Editing a minibinder against a SsuA/THI5-like protein

The target was a SsuA/THI5-like domain-containing protein from Pseudomonadota, possibly a single domain of it, with this sequence: MFKRILSYAGVSGLALALMGGAMAATKVKIGYSASTAFANAYVAADQGIFAKHGLDVEMVLVPNSSTTPAALIADSLQVGPPTAPVTLQAMENGLDLVILAGGGVTDRTASEVGVLAREGSGIKTAKDFEGKKVGTPGLNAFLHVMFREWMTRNGADWKKTTFVESPFAQLGDVMKAGQVDAVVTGDPFKTRALEAKQGYLVANYVSDMGDGIATGWYVASRKWATQNKEAAKGFQDAIREATELAKKDPAILRKAIGAYIKLPEGVLAQVQLPALQAAVTPEQINDWSKICVSQGLTKKPTDPARVLWK

Its binding site mixed nonpolar patches with polar and charged groups, spread mostly over helices and loops. The starting binder had 64 residues: NEEEYMEEIEELNEELKELQGELDDSDDPDERKSLFLQIQAVKVKIAKTYIEYFKLKGKFYFKD

This is the structural model for those sequences.
């Protein structure tokens, strides 16, 4: 196909734009959820870094990141935010996906994620969740899987807990109403629920798991990445540049979070900034794979060489 | 109305639980892929129902 570049005197048209390659921006729809785990993408978008790397980005808010594997295969999104356990489950179940870059990682000093219990429930320890109903923003996604891992490490049997999916925005209300006994959640919704007295904090259970566990990363179909190698590399370079900028200038990171997550100004100032890591390592894949296998979410270990895009 | 949205979400969560059980019990790769995609479709329906619910409640937690 031949594409003319407007008023050019000479060769023009669609084919020229495709053959030109050098300065033509690739259109990329990037899915994100309202989480600080994707804040390096927010920086990249807010600071014009995607455009610098040849990408014409549309940032697409998705209500539930665990639904994005199918969207990536269908090419309705080119890059998406399925959390680590969702990504590994999708790959094992035949969705041919690759991991392009990293976002948030756990930080043992962080308190942005936790499990809250309904007032009057009497829940104090991991064991107390047995026989209870717990709301999660995504079944078999990051917060749910890490809560089950936390229960196991603390001598409790998560198979005796009932889990239901409810989005972040409703978790506090459904807990207050008694529809669930507890919720796993993250800021800003965690802080809002505590301030509204919708429940009390039982544990910052994710921070107890150590540093450097991937809380977010950026996934594409292998087909798209293979057919668009320059754009895939541009995405990796943009995330790397945005991550370094965010580390150097926390005010830029906080501004970008406010641009993509609607918050009252007083709340934005209080948000704990995420730890970010632009590269996803084989160790991070192995760590998540062990957790997923142990919980029966995947039947076989995941090979990092098969899933990391290079 | 709000009650109708919550009833639909409850039904979809039950369907999700049933599909997950079938996936957990399957060893056939083609069947597993089909079940995983069906689970994805149910999650999309849950999310769509909640989007409509949020529009009714006027709550906006995301950038446009």
């Amino acid at each position: 196909m031949f594409k003319r570049i407007l008023s050019y005197a000479g060769v023009s048209g669609l084919a020229l734009a495709l053959m030109g390659g050098a300065m033509a921006a690739t259109k990329v729809k990037i899915g994100y959820s309202a989480s600080t785990a994707f804040a390096n993408a927010y920086v990249a978008a807010d600071q014009g870094i995607f455009a610098k790397h040849g990408l014409d980005v549309e940032m697409v808010l998705v209500p539930n990141s665990s639904t994005t594997p199918a969207a990536l295969i269908a090419d309705s999104l080119q890059v998406g935010p399925p959390t680590a356990p969702v990504t590994l489950q999708a790959m094992e179940n035949g969705l041919d996906l690759v991991i392009l870059a990293g976002g948030g990682v756990t930080d043992r000093t962080a308190s942005e994620v936790g499990v809250l219990a309904r007032e009057g429930s009497g829940i104090k320890t991991a064991k107390d969740f047995e026989g209870k109903k717990v709301g999660t923003p995504g079944l078999n996604a990051f917060l749910h899987v890490m809560f089950r891992e936390w229960m196991t490490r603390n001598g409790a049997d998560w198979k005796k807990t009932t889990f239901v999916e409810s989005p972040f925005a409703q978790l506090g209300d459904v807990m207050k109403a008694g529809q669930v006994d507890a919720v796993v959640t993250g800021d800003p919704f965690k802080t809002r629920a505590l301030e509204a007295k919708q429940g009390y904090l039982v544990a910052n259970y994710v921070s107890d798991m150590g540093d450097g566990i991937a809380t977010g990363w950026y996934v594409a179909s292998r087909k798209w990445a293979t057919q668009n190698k320059e754009a895939a590399k541009g995405f990796q370079d943009a995330i790397r540049e945005a991550t370094e900028l965010a580390k150097k200038d926390p005010a830029i990171l906080r501004k970008a979070i406010g641009a993509y997550i609607k918050l009252p100004e007083g709340v934005l100032a209080q948000v704990q900034l995420p730890a970010l890591q632009a590269a996803v390592t084989p160790e991070q894949i192995n760590d998540w794979s062990k957790i997923c296998v142990s919980q029966g979410l995947t039947k076989k270990p995941t090979d990092p060489a098969r899933v990391l895009w290079k | 109305n709000e009650e109708e949205y919550m009833e639909e979400i409850e039904e979809l969560n039950e369907e999700l639980k049933e599909l997950q059980g079938e996936l957990d019990d399957s060893d056939d790769p083609d069947e597993r892929k089909s079940l995983f995609l069906q689970i994805q479709a149910v999650k999309v329906k849950i999310a769509k129902t909640y989007i409509e619910y949020f529009k009714l409640k006027g709550k906006f937690y995301f950038k446009d």

All structures and outcomes here came from computer prediction, and none was measured in an experiment.

The binder's second helix ran from the target's A90, N93 and L95, past T67 and P63, to P167 and Q170. Its first helix and C-terminal tail added contacts. Each variant was built on the best binder so far, called the reference, and compared with it.

The first variant combined F36Y, F60E and K63M, and predicted affinity was essentially unchanged. The binder's Y36 kept most of phenylalanine's packing, against the target's A90, N93 and L95. In the tail, E60 gained a salt bridge to the target's K262, while M63 gave up lysine's hydrogen bond to the target's Y260. Gains and losses may have cancelled. The starting design remained the reference.

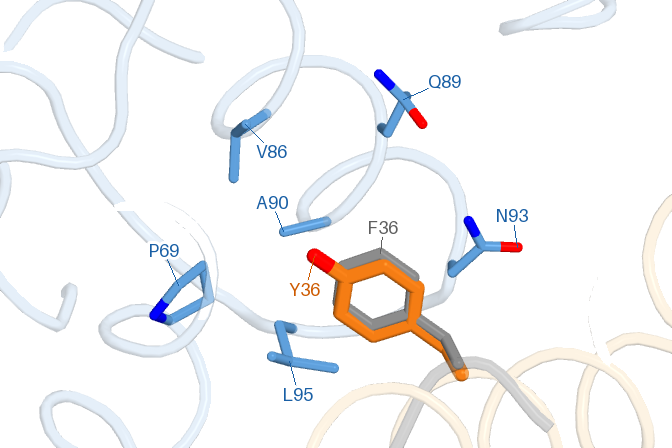
F36Y beside the target's A90, N93 and L95, with the old side chain gray, the new one orange and target residues blue. In every panel, a dashed line is a polar contact in that particular model; the text follows the consensus of the predictions, so the two can differ.

Next came S26N, K43L and Y61R, which gave lower predicted affinity. The binder's K43 had hydrogen-bonded to the target's S66 and L139 backbone and formed a salt bridge with its E165. Leucine, lacking an amino group, merely rested against E165. The binder's R61 lost tyrosine's contacts with the target's F189, R192 and K262, and the binder shifted. Either loss could have mattered, and the edits were dropped.

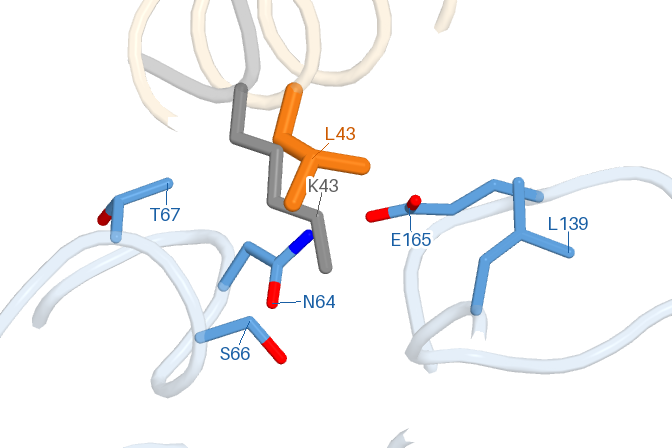
K43L with the target's S66, T67, L139 and E165.

With L16M, F36E and Y61K, predicted affinity was far lower. The binder could not be placed reliably, so only the old contacts offered clues. Its L16 had lain against the target's L139, its F36 against the patch around the target's L95, and its Y61 against the target's F189. Replacing two aromatic rings with charged groups plausibly spoiled that packing. The reference stood.

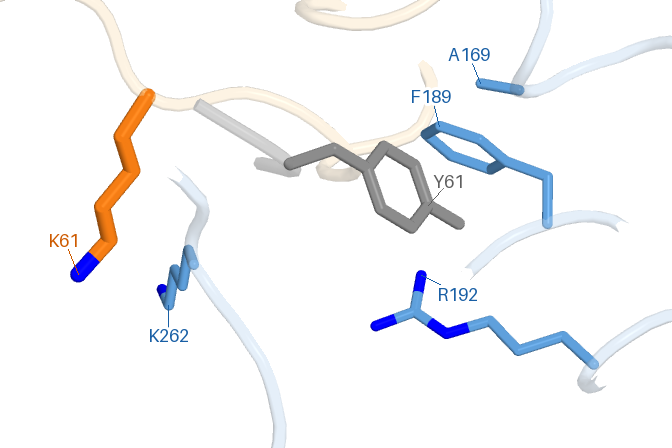
Y61K near the target's F189, R192 and K262, with the variant laid onto the earlier design's pose.

Another variant carried F36Y, V44Q and F60D, and its predicted affinity was higher. The edited positions explained little: Y36 covered much the same patch, Q44 met the target's T67 as valine had, and D60 had no lasting partner. The binder's unedited Y61, however, now lay against the target's P63 and P167 and hydrogen-bonded to the P63 backbone, so the benefit may have been indirect. This variant became the reference.

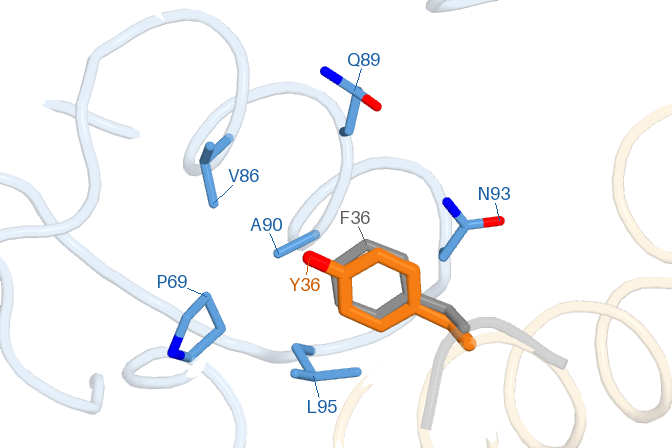
F36Y among the target's Q89, A90, N93 and L95.

R32Q, Q40R and Y50M together lowered predicted affinity. The binder's R32 had hydrogen-bonded to the target's N93, and its Q40 to the backbone of the target's S66 and A70. Now the binder sat differently, with R40 forming a salt bridge to the target's D208 and M50 lying against the target's Q270. Perhaps the long, charged arginine fitted poorly in glutamine's place, though the other edits also removed contacts. None was kept.

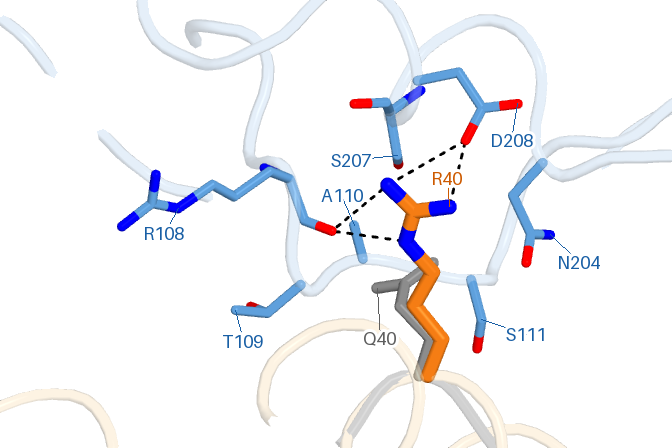
Q40R with the target's R108, S207 and D208, with the old binder laid onto the new pose.

For Y50L, F54S and Y61H, predicted affinity came out much lower. The binder's L50 still reached the target's P167, but the small S54 scarcely met the target's Q170, and H61 lost tyrosine's hold on both target prolines. The binder's F62 also left the target's L61. Broad aromatic rings pack well against proline, and this region probably needed their surface. The reference was unchanged.

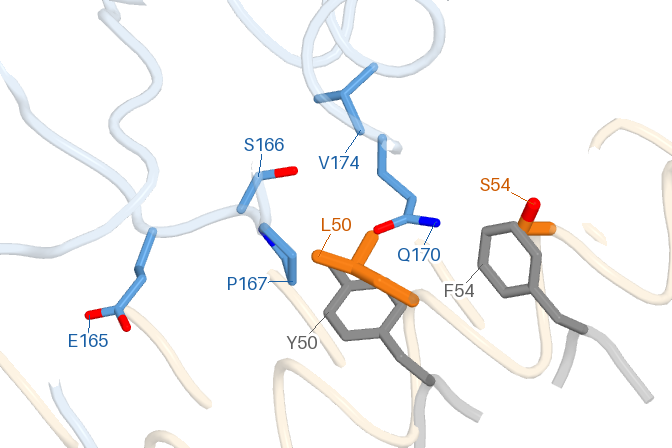
Y50L and F54S beside the target's S166, P167 and Q170.

Then came Q44V, A47D and K63M, with higher predicted affinity. The restored valine only brushed the target's T67, while D47 hydrogen-bonded to that threonine, which alanine's methyl group could not do. The binder's M63 lay against the target's K262 and made a backbone hydrogen bond to the target's R192. Removing a lysine near those positive residues may have helped, although K63M had also appeared in the neutral first variant. All three edits were carried forward.

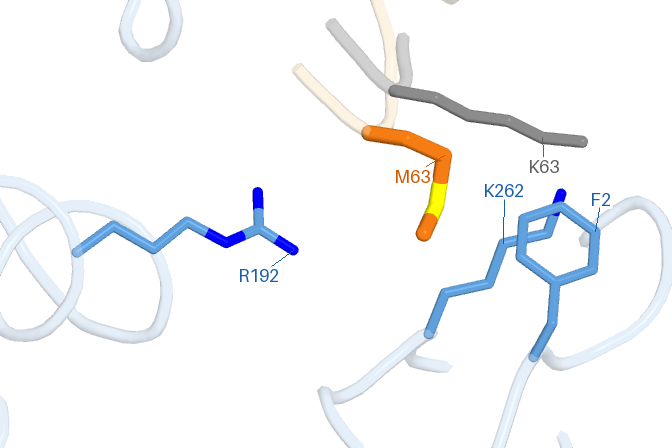
K63M with the target's R192 and K262.

L23D, R32L and Y50I sent predicted affinity far lower and were discarded. No dependable arrangement of the complex emerged. In the reference, the binder's L23 had grazed the target's N93, its R32 had hydrogen-bonded to that residue, and its Y50 had covered the target's P167. Disturbing both ends of the second helix may have been too much, but the cause could not be pinned down.

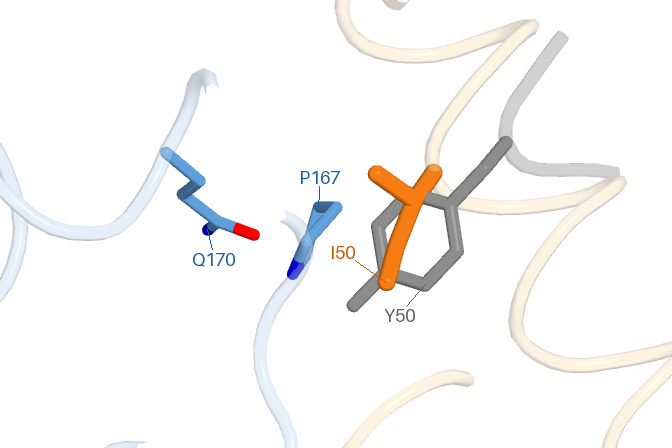
Y50I near the target's P167 and Q170.

The variant with D27E, K33T and Y50V had lower predicted affinity. Although E27 kept the negative charge, it lost the salt bridge to the target's K299, suggesting that side-chain length mattered. The binder's T33 found the target's N93 backbone and V50 still met the target's P167, but the binder's Y61 lost its hydrogen bond to the target's P63. New contacts elsewhere apparently did not compensate, and the reference stayed.

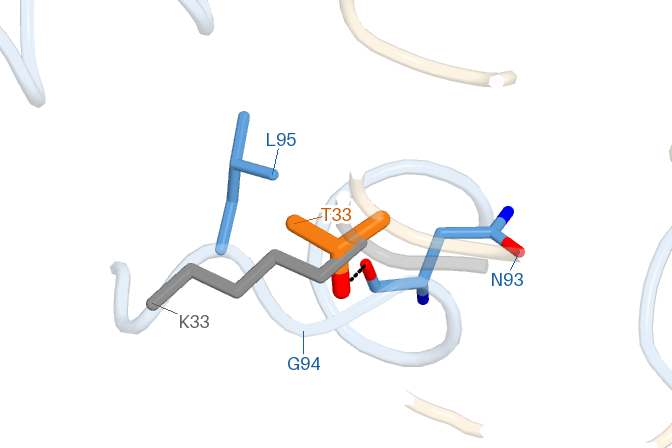
K33T beside the target's N93, G94 and L95.

Y36F, D47A and M63K each restored a starting residue, and predicted affinity was lower. The binder's F36 still covered its usual patch, but A47 could not hydrogen-bond to the target's T67, and K63 lost the target's R192 and K262. The binder also shifted. This supported keeping Y36, D47 and M63 as a group, without showing which mattered most.

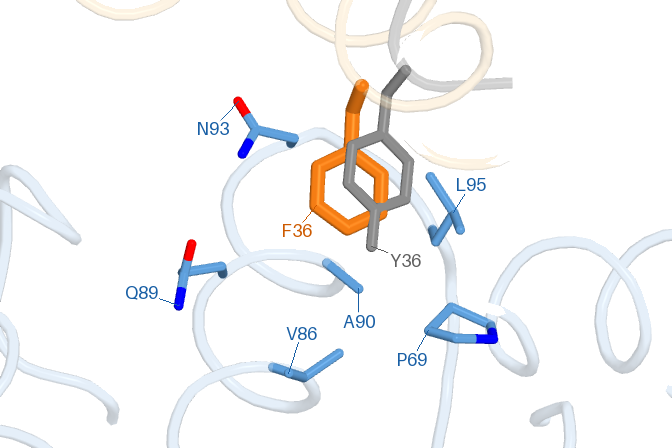
Y36F with the target's Q89, A90, N93 and L95.

After K33E, D47E and F54V, predicted affinity was much lower. The binder's E33 only skimmed the target around G94, and the longer E47 lacked aspartate's hydrogen bond to the target's T67. The binder's V54 lost the ring's packing on the target's A169 and Q170, echoing the earlier serine and suggesting a need for bulk there. These edits were set aside.

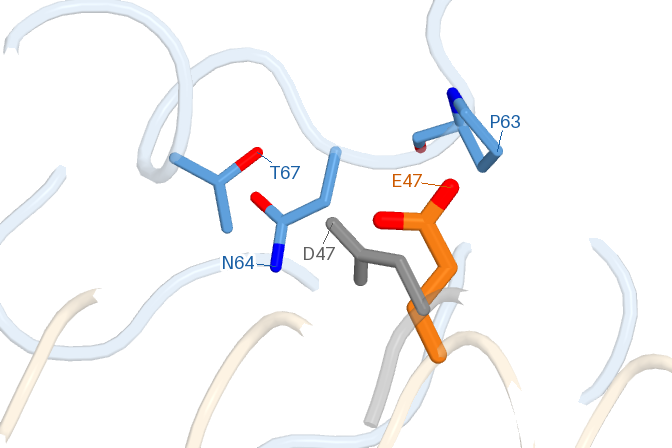
D47E near the target's P63, N64 and T67.

N13Y, L23K and Q40S yielded higher predicted affinity. On the binder's first helix, Y13 now packed against and hydrogen-bonded to the target's E165, and K23 did the same with the target's N93. Longer side chains with polar tips seemed to span gaps that the old ones had left. That may have outweighed the loss of glutamine's hydrogen bonds at binder position 40, and of those from the binder's D47 and Y61. This became the new reference.

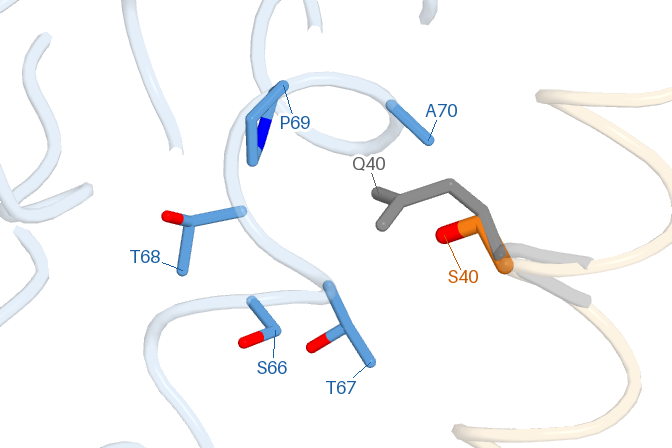
Q40S beside the target's S66, T67, P69 and A70.

With K23N, Y36Q and S40A, predicted affinity fell far lower, and the binder had no reliable placement. Asparagine may have been too short to replace lysine at the target's N93, and glutamine lacked the ring that had covered the target's A90 and L95. The binder's S40 had made little contact, so it seemed a less likely cause. The reference was retained.

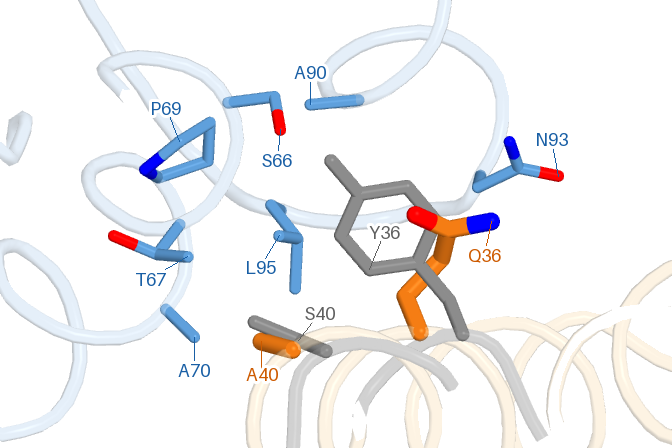
Y36Q and S40A with the target's T67, A70, A90, N93 and L95.

E22K, T49V and D60E gave higher predicted affinity and were adopted. Binder positions 22 and 49 had no lasting target contact before or after, and E60 kept aspartate's salt bridge to the target's K262. Elsewhere, the binder's D47 gained a hydrogen bond to the target's N64, and its F54 and F62 reached the target's P167 and A34, respectively, while some other packing was lost. The contacts offered no clear explanation.

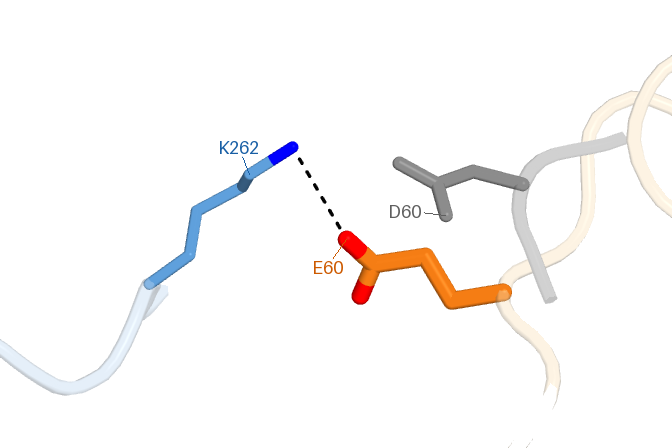
D60E with the target's K262.

That variant was the best overall, with a confidently modelled interface and far higher predicted affinity than the start. It carried N13Y, E22K, L23K, F36Y, Q40S, A47D, T49V, F60E and K63M: NEEEYMEEIEELYEELKELQGKKDDSDDPDERKSLYLQISAVKVKIDKVYIEYFKLKGKEYFMD

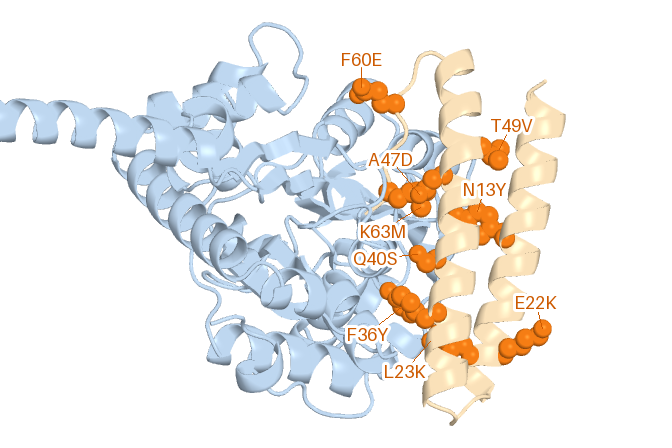
The whole final complex, with the target pale blue, the binder pale orange and side chains that differ from the start as orange spheres.

Because edits always came in groups, lessons about single positions remained inferences. The predictions favored aromatic rings at binder position 36, against the target's A90, N93 and L95, and at binder positions 50, 54 and 61, around the target's P63, P167 and Q170. The binder's tail also carried much of the final interface, with F62 against the target's L61 and F189, and M63 and D64 making backbone hydrogen bonds.

Around that packing, the predictions favored long hydrogen-bonding side chains at binder position 13 for the target's E165, and at 23 and 32 for its N93, plus a short acid at 47 near its N64 and T67. The binder's D27, K59 and E60 supplied opposite charges for the target's K299, D173 and K262. The predictions went against variants that traded the aromatic rings for small, aliphatic or polar side chains, and against those with leucine at binder position 43 or arginine at 40.